A nanobody against a response regulator receiver domain protein, one mutation round at a time

The target is a response regulator receiver domain protein from Prevotellaceae, and the sequence shown may be one domain of it.

Target sequence: MKRNGGKLLFYTNTVDFRLVQIRDICVFLYDHEARVWTVIAAGCDRPLRLKRNVTKETLLKIDDSFVQVSQKHIININYLLEVRDNVCRFYPPFDKIDNVTVGRFFRRKLISRYNSL

Starting nanobody: QVQLQESGGGLEQAGDSLRLSCAASGLTYDILWDGWFRQAPGKEREFVAYINADGDSTYYTNSVKGRFTISRDNAKNTVYLQMNSLKPEDTAVYYCARLDVPRRGGLYQPTLYWGQGTQVTVSS

Structures and outcomes alike are computed, not measured: each effect is read from a modelled complex and judged at its interface. Residues are numbered sequentially along each chain as shown.

What happens when the binder's Tyr59, in CDR2, becomes Trp (Tyr59Trp)? In the starting design, Tyr59 packs on the target's Gly43 and Pro93.

Prediction: the mutation is strongly favored by the calculation, scoring far above the start, and it is carried forward. Trp59 still packs on Gly43 and Pro93, adds Ala42 and Phe94, and hydrogen-bonds to Asp45. The larger aromatic surface probably explains the gain, even though the binder's Asn52 and Asp56 lose polar contacts elsewhere.

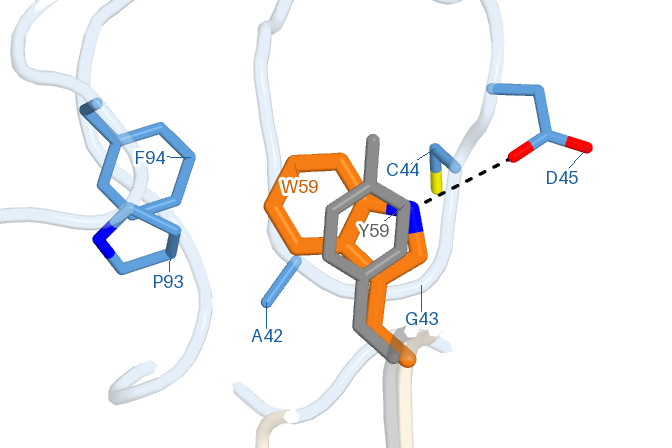
Close-up of Tyr59Trp, with the old side chain in gray, the new one in orange and the target's Ala42, Gly43, Cys44, Asp45, Pro93 and Phe94 in blue. Dashes in these pictures mark polar contacts in a single prediction; the text follows the consensus of the predictions, so the two can differ.

Does CDR1 do better with a smaller aromatic ring, in the mutation Trp33Tyr? Trp33 packs on the target's Tyr79, Pro92 and Pro93, and its side chain hydrogen-bonds to the backbone of Pro92.

Prediction: Tyr33 scores above the best design so far and is kept. It holds every one of those contacts, while the binder's Leu99 now also packs on Tyr79. Perhaps the smaller ring fits more easily here, but the contacts alone explain little of the gain.

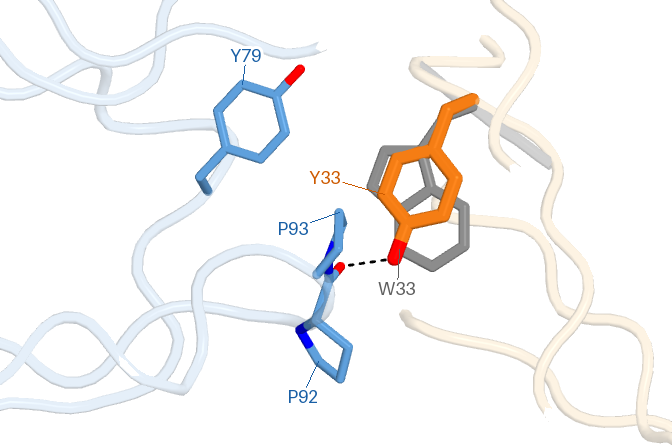
Close-up of Trp33Tyr with the target's Tyr79, Pro92 and Pro93.

What if Leu32Tyr in CDR1 and Tyr50Lys in CDR2 arrive together? Leu32 packs on the target's Arg23, Asn78 and Tyr79. Tyr50 hydrogen-bonds to Asp24 and Tyr79 and packs on Asp24, Ala42 and Pro93.

Prediction: the pair scores far below the best design so far and is dropped. Tyr32 keeps its packing and adds hydrogen bonds to Asn76 and Asn78. Lys50 forms a salt bridge with Asp24 but loses its contacts with Tyr79 and Pro93. The lost aromatic ring at 50 may matter, though this round cannot separate the two mutations.

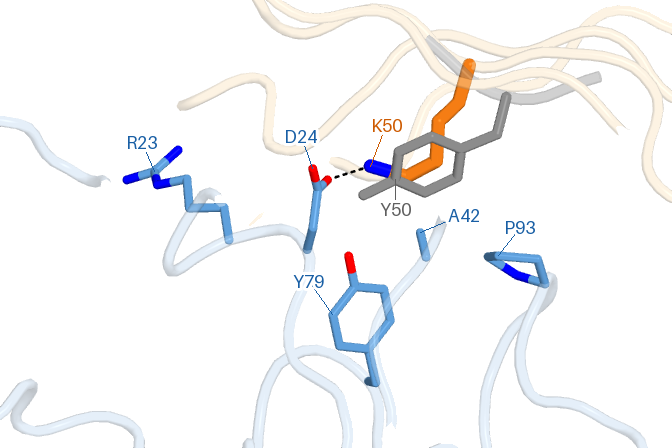
Close-up of Tyr50Lys with the target's Arg23, Asp24, Ala42, Tyr79 and Pro93.

Can CDR3 use a positive charge, with Tyr108Arg made alongside Thr111Ile? Tyr108 hydrogen-bonds to the target's Asp64, packs on Ser65, Ile77, Asn78 and Tyr114, and pairs backbone to backbone with Arg113. Thr111 makes only slight contact with Tyr91.

Prediction: this round is disfavored by the calculation, and the best design so far stands. Arg108 gains a salt bridge with Asp64 and a hydrogen bond to Asn78, but loses the backbone pairing and the packing on Tyr114. It also sits near Arg113, where like charges may repel. Ile111 has no steady contact, and the two effects remain entangled.

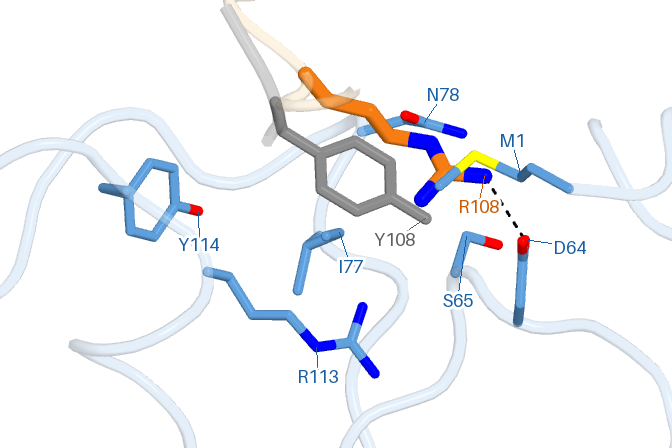
Close-up of Tyr108Arg with the target's Met1, Asp64, Ser65, Ile77, Asn78, Arg113 and Tyr114.

What does the reverse mutation, Trp59Tyr, do in the newer background? Trp59 now packs on the target's Ala42, Gly43, Pro93 and Phe94.

Prediction: Tyr59 scores far below the best design so far, so Trp59 stays. The packing on Phe94 disappears, as does the contact between the binder's Leu99 and the target's Tyr79. Made alone, this mutation agrees with the first round: the smaller ring likely covers too little of the surface.

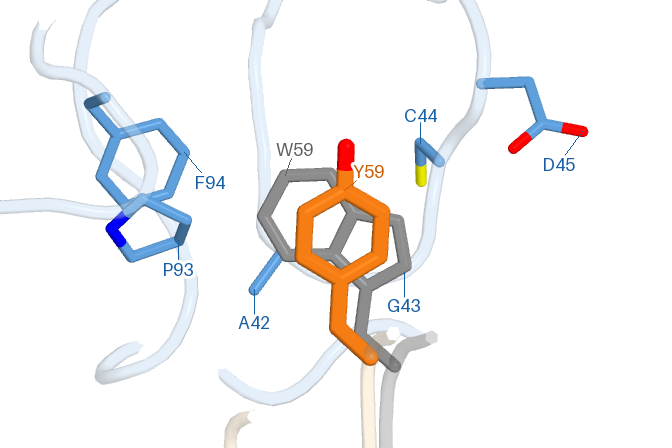
Close-up of Trp59Tyr with the target's Ala42, Gly43, Cys44, Asp45, Pro93 and Phe94.

How do Ile31Leu in CDR1 and Leu99Ser in CDR3 fare together? The backbone of Ile31 hydrogen-bonds to the target's Arg23, and Leu99 packs on Tyr79 and Tyr91.

Prediction: strongly disfavored by the calculation, and not carried forward. Leu31 has only a faint contact with Arg23, and Ser99 has no steady contact at all, although the binder's Asn52 regains a hydrogen bond to Asp24. A small polar Ser probably cannot replace greasy packing between two tyrosines, but the change at 31 may share the blame.

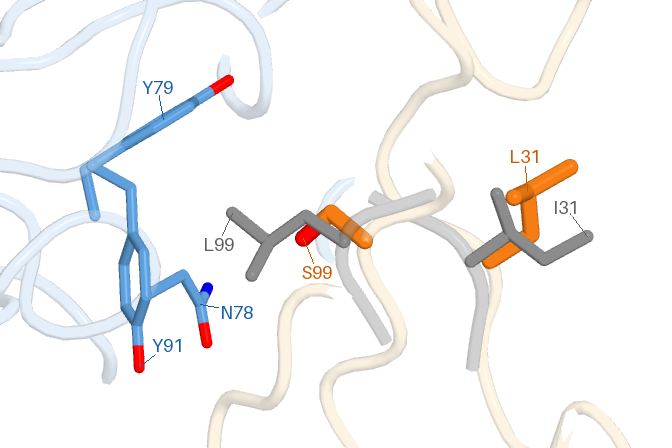
Close-up of Leu99Ser and Ile31Leu with the target's Asn78, Tyr79 and Tyr91.

Do longer charged side chains help, as in Asp30Glu with Ser57Arg? Asp30, in CDR1, forms a salt bridge with the target's Arg23, while Ser57, in CDR2, hydrogen-bonds to Asp24.

Prediction: the double mutant falls far below the best design so far and is set aside. Glu30 keeps its salt bridge, and Arg57 builds a new one with Asp24 while packing on Gln21. Elsewhere, the binder's Arg103 loses its salt bridge with Asp64, and Leu32 loses Asn78. The local contacts look sound, so they do not explain the size of the drop.

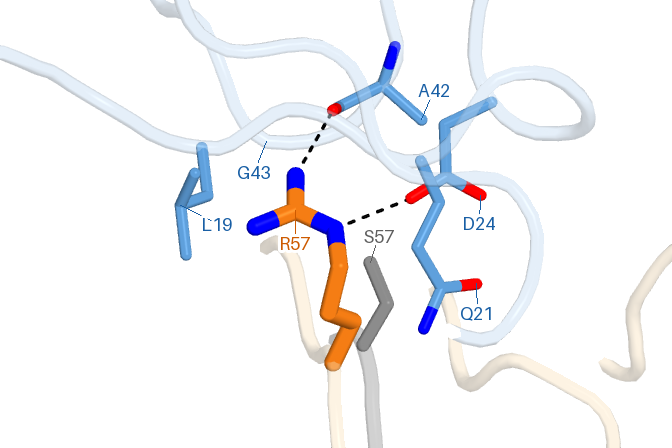
Close-up of Ser57Arg with the target's Leu19, Gln21, Asp24, Ala42 and Gly43.

Can a small polar residue serve at position 33, in Tyr33Asn? Tyr33 packs on the target's Tyr79, Pro92 and Pro93 and hydrogen-bonds to the backbone of Pro92.

Prediction: Asn33 scores far below, and Tyr33 remains. The new side chain hydrogen-bonds to Tyr79 but gives up both prolines. Since this is the only mutation, the likely reason is the loss of aromatic surface.

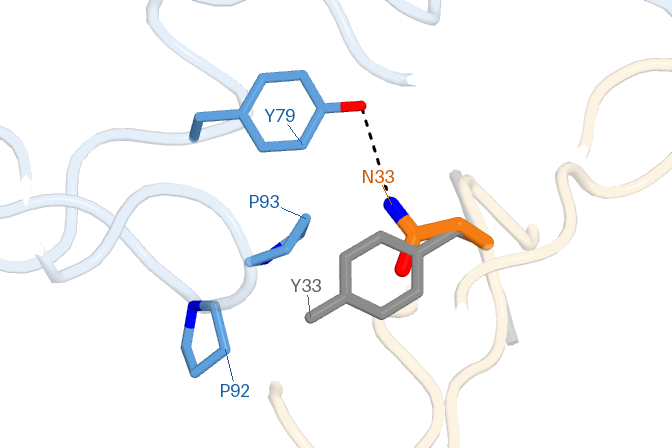
Close-up of Tyr33Asn with the target's Tyr79, Pro92 and Pro93.

Would a larger ring suit position 50, in Tyr50Trp? Tyr50 hydrogen-bonds to the target's Asp24 and Tyr79 while packing on Asp24, Ala42 and Pro93.

Prediction: the calculation disfavors it, and Tyr50 stays. Trp50 keeps all the packing but neither hydrogen bond, and the binder's Leu99 no longer packs on Tyr79. Bulk alone seems insufficient here; the polar end of Tyr probably matters too.

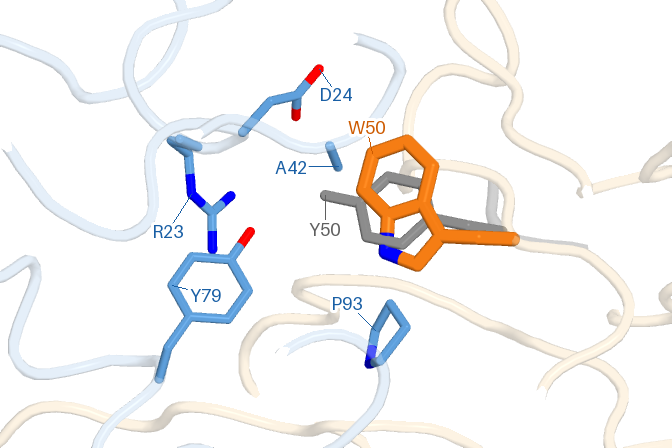
Close-up of Tyr50Trp with the target's Arg23, Asp24, Ala42, Tyr79 and Pro93.

What if the greasy and aromatic roles are swapped, with Tyr33Met and Leu99Phe? Tyr33 touches the target's Tyr79, Pro92 and Pro93, and Leu99 packs on Tyr79 and Tyr91.

Prediction: far below the best design so far, so neither mutation is kept. Met33 retains only a slight contact with Pro92, while Phe99 packs on Asn78 and Tyr91. The binder's Asp30 also loses its salt bridge with Arg23. Losing the ring at 33 plausibly hurts, but the round does not isolate it.

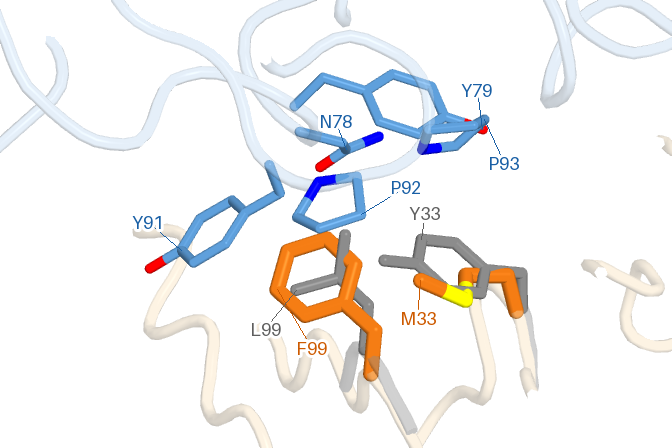
Close-up of Leu99Phe and Tyr33Met with the target's Asn78, Tyr79, Tyr91, Pro92 and Pro93.

Can less do the job, with Asp56Thr in CDR2 and Tyr108Val in CDR3? Asp56 hydrogen-bonds to the target's Gln21. Tyr108 hydrogen-bonds to Asp64, packs on Ser65, Ile77, Asn78 and Tyr114, and pairs with the backbone of Arg113.

Prediction: the pair is favored by the calculation, and both mutations are carried forward. Thr56 keeps the bond to Gln21. Val108 keeps Ile77, Tyr114 and the backbone pairing, while the binder's Arg103 gains a hydrogen bond to Ser65 and the backbone of Gly106 gains one to Arg113. These new bonds may offset what Tyr108 gave up; credit cannot be divided between the two mutations.

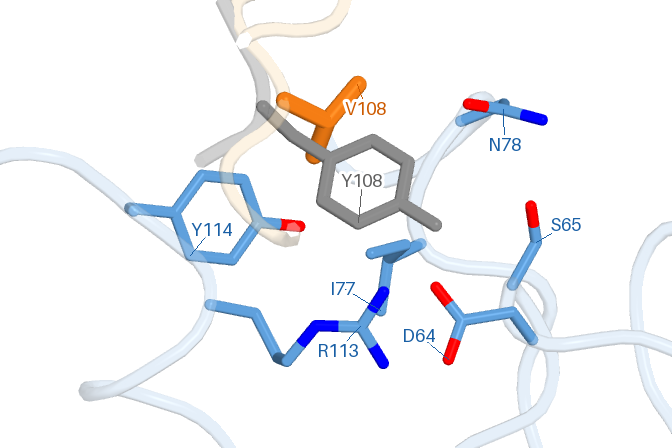
Close-up of Tyr108Val with the target's Asp64, Ser65, Ile77, Asn78, Arg113 and Tyr114.

How much does the side chain at 32 contribute, as tested by Leu32Gly? Leu32 packs on the target's Arg23, Asn78 and Tyr79.

Prediction: Gly32 scores far below the best design so far, and Leu32 is retained. Gly has no side chain to pack, and its steady contacts vanish. The binder's Arg103 also loses its bonds to Asp64 and Ser65. An empty space where Leu sat is the likely cause.

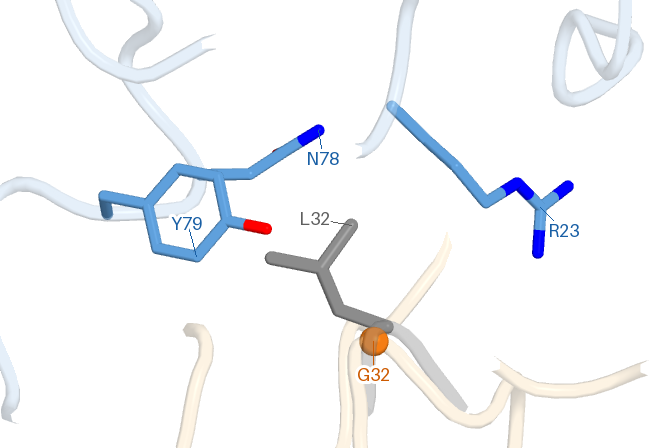
Close-up of Leu32Gly with the target's Arg23, Asn78 and Tyr79.

Is a short hydroxyl side chain enough at position 50, in Tyr50Thr? Tyr50 still bonds to the target's Asp24 and Tyr79 and packs on Asp24, Ala42 and Pro93.

Prediction: strongly disfavored by the calculation; Tyr50 stays. Thr50 only grazes Pro93, and the binder's Trp59 loses its hydrogen bond to Asp45. Thr has a hydroxyl but is probably too small to replace Tyr.

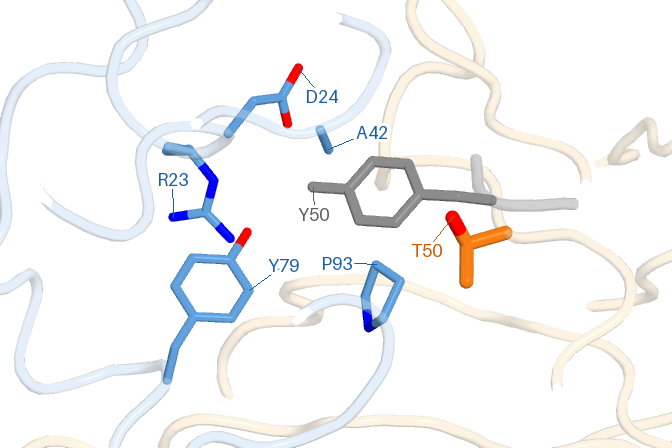
Close-up of Tyr50Thr with the target's Arg23, Asp24, Ala42, Tyr79 and Pro93.

What of a purely greasy residue there, in Tyr50Leu, joined by Leu107Pro in CDR3? Tyr50 has the contacts just described, and Leu107 packs on the target's Arg113 and Tyr114.

Prediction: the combination lands far below the best design so far and is rejected. Leu50 keeps only Pro93. Pro107 packs on Tyr114 and Asn115 but leaves Arg113. The missing polar contacts at 50 may contribute, with the share due to Pro107 unknown.

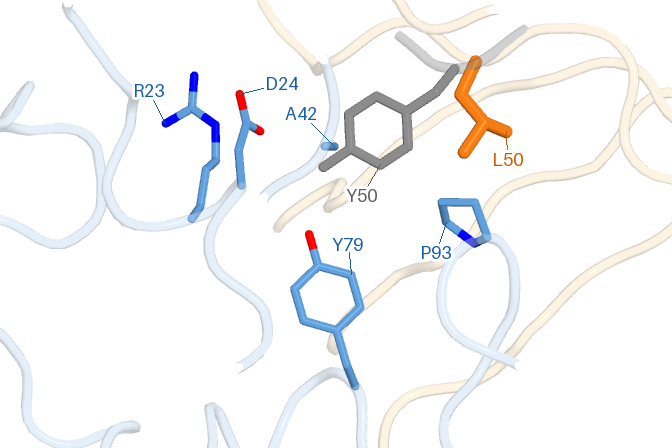
Close-up of Tyr50Leu with the target's Arg23, Asp24, Ala42, Tyr79 and Pro93.

Does Ser57Arg behave differently beside Leu32Val? Ser57 hydrogen-bonds to the target's Asp24, and Leu32 packs on Arg23, Asn78 and Tyr79.

Prediction: again far below, and again not adopted. Arg57 forms a salt bridge with Asp24 and hydrogen-bonds to the backbone of Leu19, but lies near the like-charged Arg18. Val32 reaches only Tyr79. The shorter side chain at 32 may be part of the problem, though the two mutations came together.

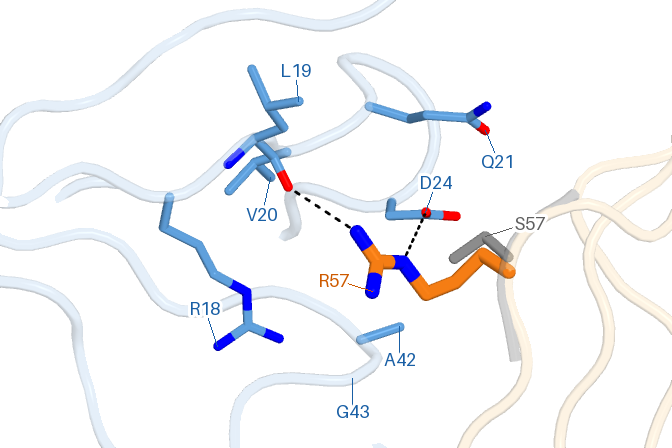
Close-up of Ser57Arg with the target's Arg18, Leu19, Val20, Gln21, Asp24, Ala42 and Gly43.

And a negative charge at 57, in Ser57Asp with Leu112Ile in CDR3? Ser57 hydrogen-bonds to the target's Asp24, and Leu112 packs on Tyr91 and Pro92.

Prediction: the calculation strongly disfavors this pair, and the best design so far is unchanged. Asp57 packs on Gln21 but sits close to Asp24, where two negative charges probably repel. Ile112 keeps both its contacts. The binder's Asp30 and Ile31 lose their bonds to Arg23, a change the mutations do not obviously explain.

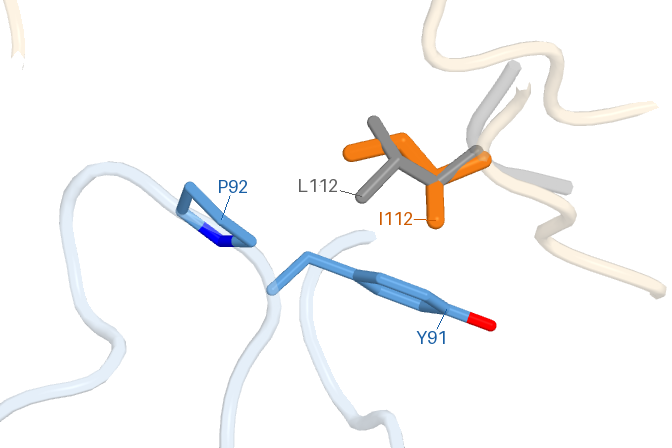
Close-up of Leu112Ile with the target's Tyr91 and Pro92.

The overall best is therefore the design from the Asp56Thr and Tyr108Val round. It carries Trp33Tyr, Asp56Thr, Tyr59Trp and Tyr108Val, and scores far above the start.

Final nanobody: QVQLQESGGGLEQAGDSLRLSCAASGLTYDILYDGWFRQAPGKEREFVAYINADGTSTWYTNSVKGRFTISRDNAKNTVYLQMNSLKPEDTAVYYCARLDVPRRGGLVQPTLYWGQGTQVTVSS

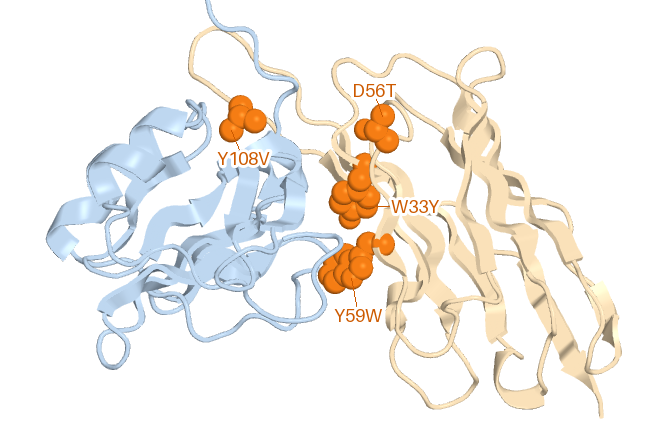
The whole final complex, target in pale blue and binder in pale orange, with the side chains that differ from the start as orange spheres.

What, then, does this target want from a binder? The predictions favor aromatic side chains around the target's Pro92 and Pro93: Trp at 59, where Tyr falls short, and Tyr at 33, preferred to Trp and far preferred to Asn. At 50 they favor Tyr, which combines packing with hydrogen bonds to Asp24 and Tyr79; Trp and Thr each fall short alone, and Lys and Leu do so in pairs. Position 32 needs a greasy side chain, since Gly alone is far worse, and Leu is the safest choice given that Tyr and Val failed only in company. Leu at 99 and Ser at 57 also look worth keeping, but every test there included a second mutation. Val at 108 is favored together with Thr at 56, not proven separately. The predictions advise against trimming the packing residues, and against assuming that a new salt bridge will repay lost contacts or like charges placed close together.